Substitutions in a nanobody against 4a-hydroxytetrahydrobiopterin dehydratase

The target was 4a-hydroxytetrahydrobiopterin dehydratase from Pseudomonadota.

Target sequence: MPMDSSNSLHNSQCEPCQGNAERLTPAQIKPLLAELEKDWLADTNSMHISRAFSVKGFAKAVQLANVIAWLGDREGHHPDISFGWGYCIVKFTTHDIKGLSVNDFICAAKVDQLIGKAPK

Starting nanobody, numbered sequentially along the chain: ELQLVESGGGLVQAGGSLTVSCAASGFTISNAGTGWSRQAPGKERELVAGIAVAGNTNYADTVKGRFTISRDNAKNTLYLQMNSLKPEDTAMYYCARSEDPREVRYEDLIYWGQGTQVTVSG

Predicted complex (target, then binder):
Amino acid sequence: MPMDSSNSLHNSQCEPCQGNAERLTPAQIKPLLAELEKDWLADTNSMHISRAFSVKGFAKAVQLANVIAWLGDREGHHPDISFGWGYCIVKFTTHDIKGLSVNDFICAAKVDQLIGKAPK
Amino acid sequence: ELQLVESGGGLVQAGGSLTVSCAASGFTISNAGTGWSRQAPGKERELVAGIAVAGNTNYADTVKGRFTISRDNAKNTLYLQMNSLKPEDTAMYYCARSEDPREVRYEDLIYWGQGTQVTVSG
Repeated sequence: MPMDSSNSLHNSQCEPCQGNAERLTPAQIKPLLAELEKDWLADTNSMHISRAFSVKGFAKAVQLANVIAWLGDREGHHPDISFGWGYCIVKFTTHDIKGLSVNDFICAAKVDQLIGKAPK
Repeated sequence: ELQLVESGGGLVQAGGSLTVSCAASGFTISNAGTGWSRQAPGKERELVAGIAVAGNTNYADTVKGRFTISRDNAKNTLYLQMNSLKPEDTAMYYCARSEDPREVRYEDLIYWGQGTQVTVSG
């Protein structure tokens, strides 16, 4: 479902993942991905989207991971988060449909709003 | 629009040095895994060097010690410094973004540039 510019993805609500989420096609994914920060990447099989953050040191990576985890828990749509020295990677997918739903893009947009541009 | 543009290829004598560049647009190079692959005439494309989001690098055995991958984050550009060049290094050199930002392997490379030709004579 396309969003107009006055109702950006980050203002939308995630729907509960109880079989109501519809698996998006690549044609549907393209415009949603374009609404996100440029560093978001969809995999070649349209199974997940991810954004990597290059950060300084380990503590910054942990801090970022915790903020994103809090957001996912609050939204009821949980990312996979990977981090180590110098990086944090956030990945969204909708497991029930083995692919991507609008919820993945809504939560990604909320991550963008919360974090903004990549931390230096 | 995600785009990768290679440049800096050319003709060089064996034993010489050359640097190829890859200008990235549509993503932040420091937030991605990227790498260089090459395709020699009649051969399959192979990974030459990779650099992951955290800055760790990996190299094919055939170039280890001679080639250095690096990036200039301010210019959003990936580099491959090639020293002690051999005729076997003659190939089209491609840059690509990795789907996995933590390590760069050939099977994970997506979004390819058009390539730049390196020809090593002698």

All structures and binding effects here came from computation rather than measurement.

Trial 1 made two substitutions in the binder, G26E in CDR1 and P101Y in CDR3. G26 had only grazed target K38, while P101 rested on target A52 and I89. The modeled complex suggested that the pair tightened binding, and it became the baseline for further trials. E26 formed a salt bridge with K38. Y101 kept proline's contacts, lay against target S50, and hydrogen-bonded to that serine's side chain and backbone. Either gain could have helped. Elsewhere, binder E99 moved away from the like charge of target D43, binder V53 left target Y87, and binder R102 lost a hydrogen bond to target S82.

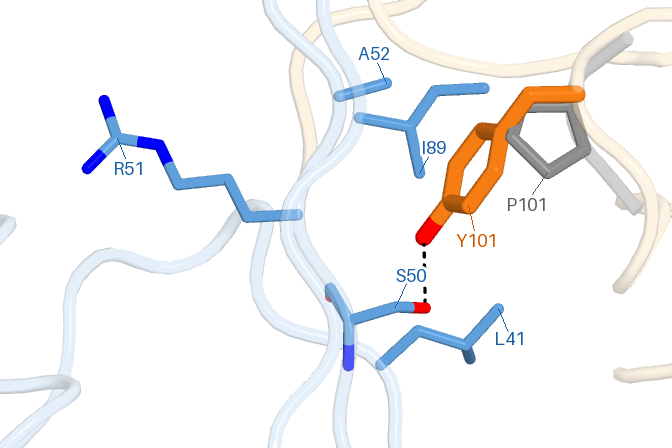
P101Y, with the old side chain in gray, the new one in orange, and target L41, S50, R51, A52 and I89 in blue. The close-ups each come from a single predicted structure, whose polar contacts are dashed; the text counts only contacts that most of the models share.

Trial 2 made Y101L, replacing the tyrosine that contacted target S50, A52 and I89. The variant was predicted to lose much of its affinity and was set aside. It could not be placed reliably on the target. Leucine is hydrophobic but has neither a flat ring nor a hydroxyl, so both fit and hydrogen bonding may have suffered.

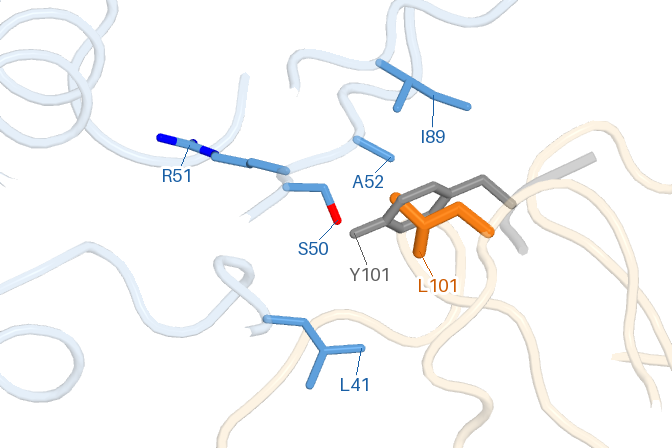
Y101L, shown with target S50, A52 and I89.

Trial 3 paired Y101W, at the same site over target S50, A52 and I89, with I110N, whose isoleucine had leaned on target L41. Following these substitutions, the binder was expected to bind far more weakly, and the baseline stood. No dependable pose emerged. Tryptophan may have been too bulky, or asparagine too polar a partner for leucine.

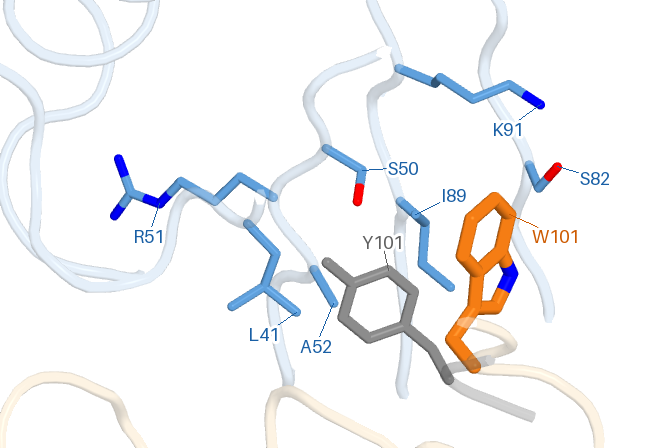
Y101W, shown with target S50, A52, S82, I89 and K91.

Trial 4 made R97A and S98E in CDR3. R97 had hydrogen-bonded to the backbone of target D39 and lain against target L41, which S98 only brushed. With both installed, the design was predicted to be a far inferior binder and was dropped. Its position on the target was uncertain. Alanine cannot supply arginine's side-chain hydrogen bond, and a new negative charge may have been unwelcome near D39.

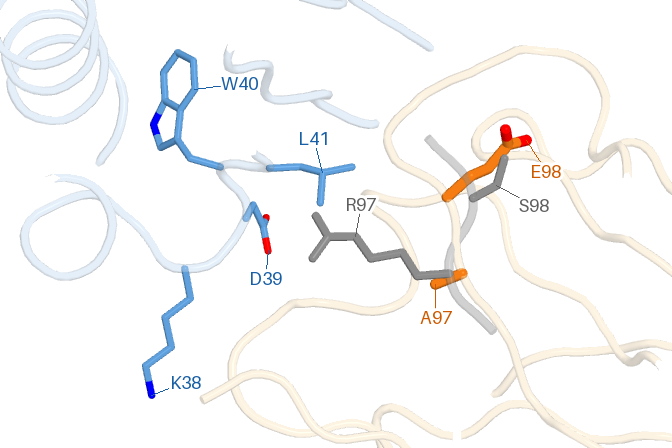
R97A and S98E laid onto the earlier design's pose, with target K38, D39, W40 and L41.

Trial 5 combined T28K and R102S. T28 had hydrogen-bonded to target D39 through both backbone and side chain, and R102 had stretched across target Y87 and I89. With these in place, the modeled binder engaged the target far worse than the baseline did, so neither was kept. There was no trustworthy pose to inspect. Lysine complements aspartate in charge but may have been too long for threonine's place, while serine was probably too short to cover Y87 and I89.

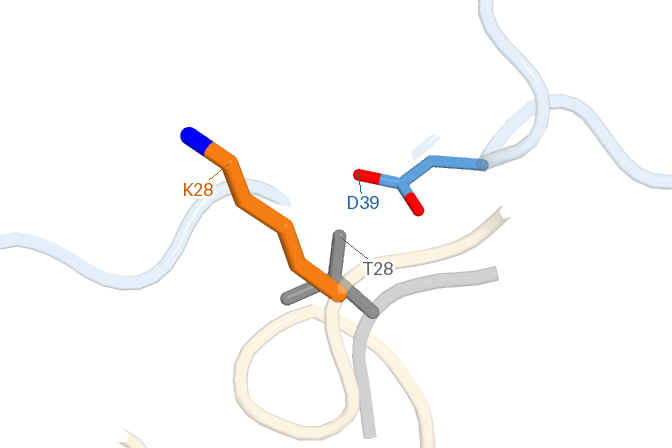
T28K, shown with target D39.

Trial 6 introduced N31S and R102Y. N31 had hydrogen-bonded to target D39 and the backbone of target S54 while touching target A52, and R102 lay on target Y87 and I89. Predicted affinity was roughly maintained, and the baseline stayed. S31 gave up D39 but bonded to the backbones of both A52 and S54. Y102 preserved the packing and added a hydrogen bond to target S82, while binder V53 lost contact with S54. The gains and losses plausibly canceled.

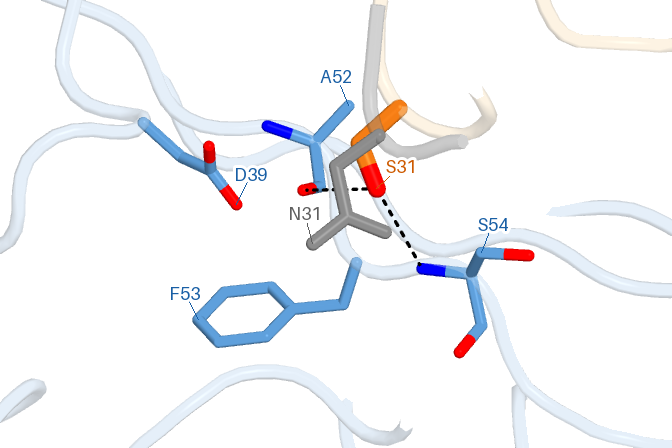
N31S, shown with target D39, A52, F53 and S54.

Trial 7 made F27V and T28S in CDR1. F27 had only skimmed target K38 and D39, whereas T28 was hydrogen-bonded to D39. Modeling suggested that the pair greatly loosened binding, and it was discarded. No clear binding geometry was found. Serine retains a hydroxyl, so the cause may have been a change in loop shape after losing the phenylalanine ring or threonine's methyl group.

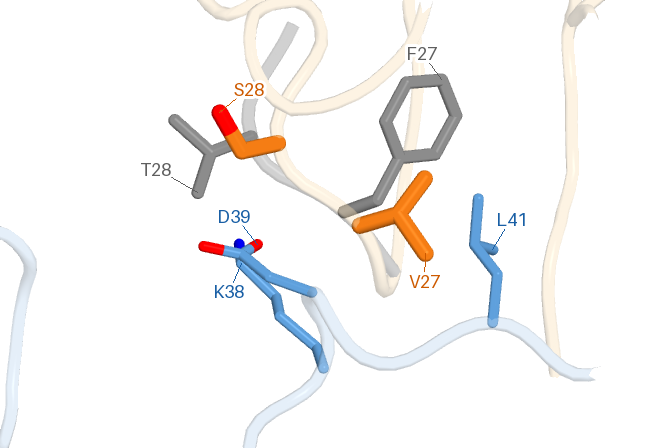
F27V and T28S, shown with target K38, D39 and L41.

Trial 8 made T28E and R97I, replacing two residues that hydrogen-bonded to target D39, with R97 also touching target L41. The variant showed a large loss of computed affinity and was not kept. Its pose was unresolved. Glutamate would probably repel D39, and isoleucine's side chain cannot donate a hydrogen bond.

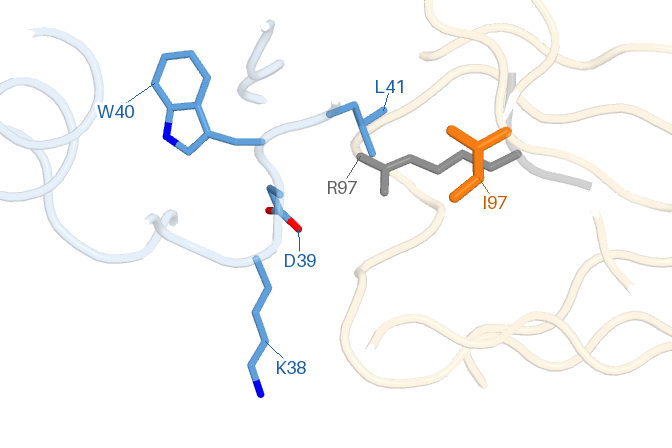
R97I, shown with target K38, D39, W40 and L41.

Trial 9 joined F27P to Y111F. F27 had made glancing contact with target K38 and D39, and Y111 sat against target L41. After these changes, the binder was predicted to bind much more weakly, leaving the baseline in place. The complex was too uncertain to read. Proline may have distorted CDR1 beside binder T28, although a role for the lost Y111 hydroxyl could not be excluded.

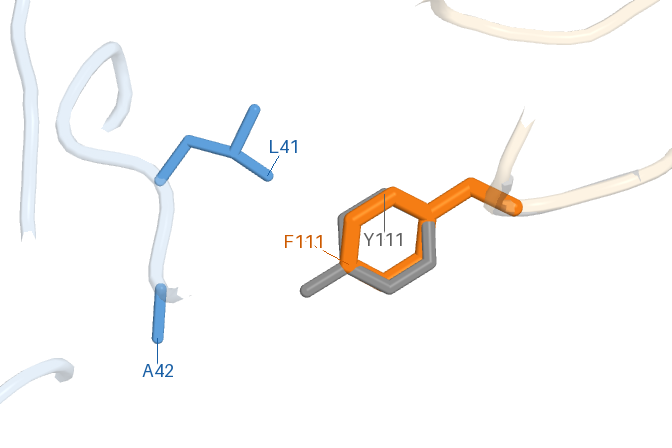
Y111F laid onto the earlier design's pose, with target L41 and A42.

Trial 10 made S30K and G33A in CDR1. S30 had scarcely reached target S54, and G33 had no consistent target contact. With both installed, the design was predicted to be a superior binder and became the baseline. K30 now lay against S54, and binder V53 regained target Y87. A33 still had no stable partner on the target. Lysine's longer reach may have helped, or alanine may have stiffened the loop.

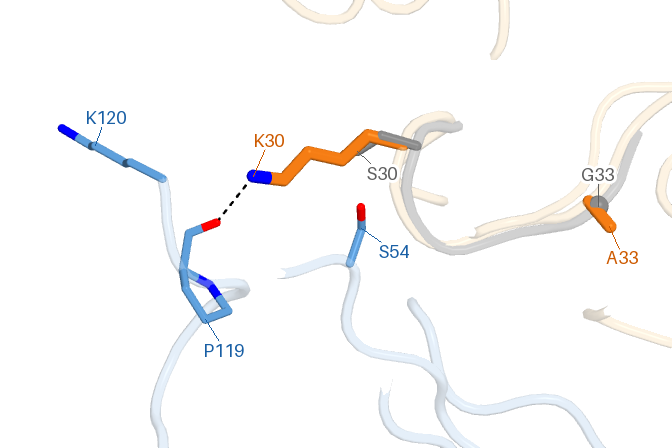
S30K and G33A, shown with target S54, P119 and K120.

Trial 11 made Y101P, returning the tyrosine over target S50, A52 and I89 to the starting residue. With proline in place, the target was engaged worse in the model than by the baseline, so tyrosine stayed. P101 still touched A52 and I89 but lost S50, suggesting that tyrosine earned its advantage there. Leucine had cost more in trial 2, so shape or loop rigidity probably mattered too.

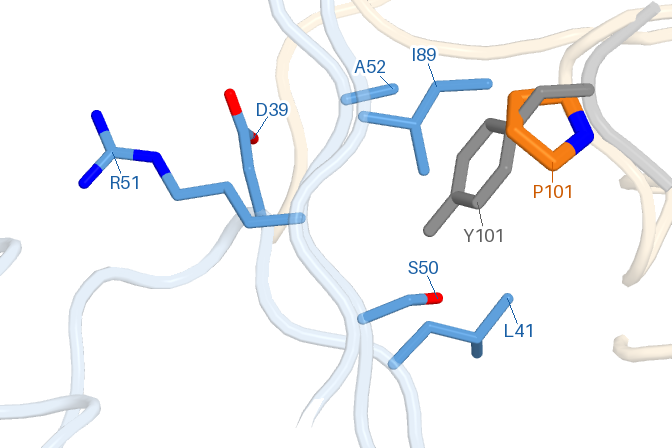
Y101P, shown with target S50, R51, A52 and I89.

Trial 12 introduced R97K and S98G. R97 had held the backbone of target D39 and rested on target L41, with S98 at that leucine's fringe. Predicted affinity worsened sharply, and the pair was dropped. K97 lost the hydrogen bond and, like G98, only grazed L41. Binder V53 shifted from target Y87 to A52, and binder I110 picked up target T44. Positive charge alone may not replace arginine's broad hydrogen-bonding tip, though glycine could also have loosened CDR3.

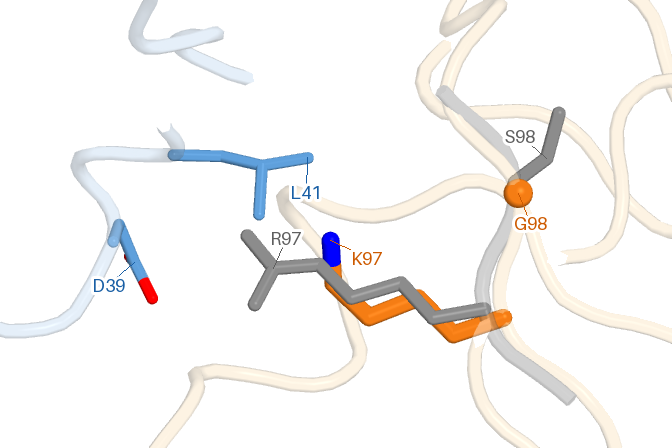
R97K and S98G, shown with target D39 and L41.

Trial 13 combined R97S and Y101L, changing the arginine on target D39 and L41 and the tyrosine on target S50, A52 and I89. Modeling pointed to far looser binding, and the baseline held. No convincing pose was obtained. Y101L had already fared badly alone, so the cost of shortening residue 97 could not be separated out.

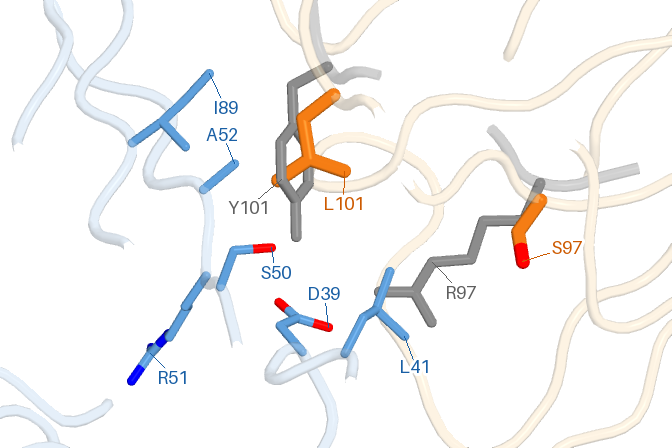
R97S and Y101L, shown with target D39, L41, S50, A52 and I89.

Trial 14 made E99R in CDR3. In the baseline, E99 touched target T44 and hydrogen-bonded to its backbone and side chain. The variant kept about the same predicted affinity and was not adopted. R99 only brushed target L41 and T44. Meanwhile, binder A54 met target G86, and binder V53 traded target Y87 for A52. Either these shifts compensated, or the T44 bonds had contributed little.

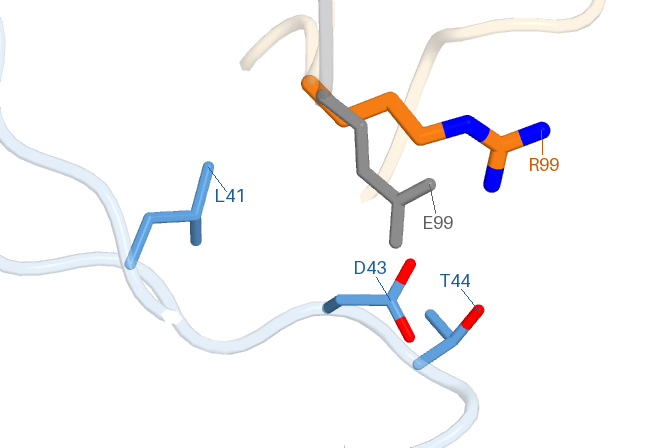
E99R, shown with target L41, D43 and T44.

Trial 15 paired R97K with Y101L, again altering the contacts of R97 with target D39 and L41 and of Y101 with target S50, A52 and I89. Following these substitutions, the binder was computed to bind far more weakly, and neither was retained. Its placement was unreliable. Keeping a positive charge at 97 was apparently not enough to rescue a design carrying L101.

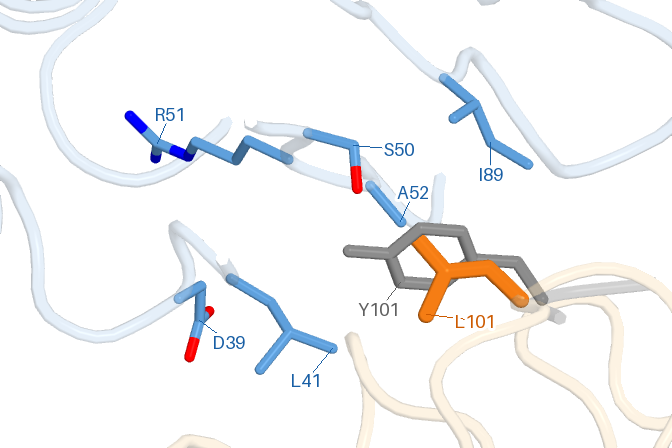
Y101L, shown with target D39, L41, S50, A52 and I89.

Trial 16 made V53I in CDR2, where valine had rested against target Y87. With isoleucine installed, the design was predicted to be a better binder and became the baseline. I53 touched target A52 and Y87 together. Its extra carbon probably let it span two surfaces that valine had switched between.

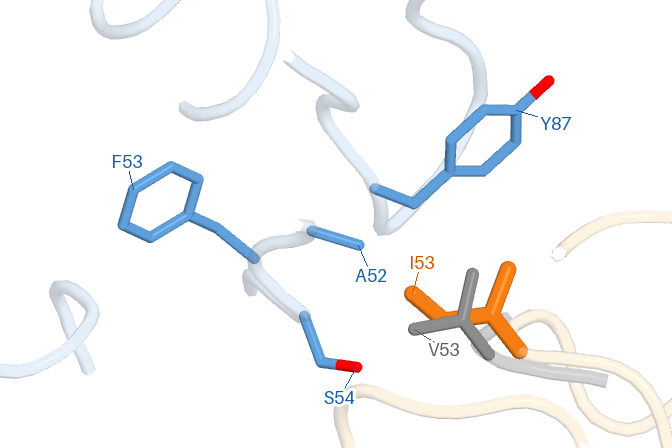
V53I, shown with target A52, F53, S54 and Y87.

That design was the best overall, carrying G26E, S30K, G33A, V53I and P101Y. It was predicted to bind far better than the starting nanobody, with a confidently modeled interface.

Final sequence: ELQLVESGGGLVQAGGSLTVSCAASEFTIKNAATGWSRQAPGKERELVAGIAIAGNTNYADTVKGRFTISRDNAKNTLYLQMNSLKPEDTAMYYCARSEDYREVRYEDLIYWGQGTQVTVSG

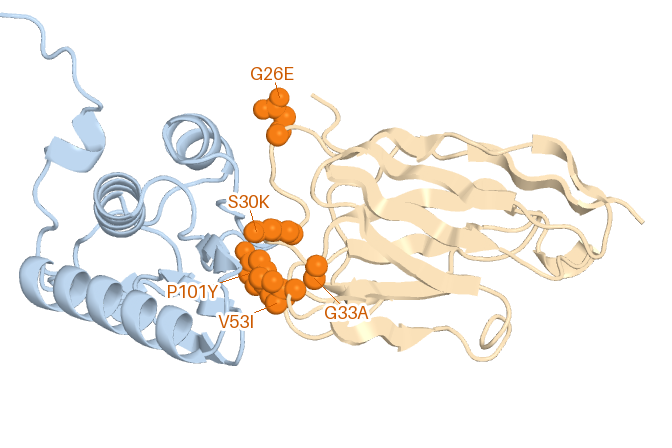
The whole final complex, with the target in pale blue, the binder in pale orange, and side chains that differ from the start as orange spheres.

The predictions favored a binder that hydrogen-bonded to the target's D39 loop while covering the neighboring strands. On the loop, binder T28, N31 and R97 bonded to target D39, and binder R97, I110 and Y111 surrounded target L41. On the strands, the clearest preferences were tyrosine at binder position 101, to reach target S50 while covering A52 and I89, and isoleucine at 53, to bridge target A52 and Y87. Glutamate at 26, lysine at 30 and alanine at 33 arrived in favorable pairs, but none was tested alone. There was room for variation at binder position 99, and at 31 and 102 when changed together to serine and tyrosine.

The predictions argued against proline and especially leucine at 101, and against Y101W combined with I110N. Every variant that altered binder F27, T28 or R97 also fared far worse. Each carried a second substitution, so the blame remained uncertain, but the cautious choice would be to keep the aromatic ring at 27, the threonine at 28 and the arginine at 97.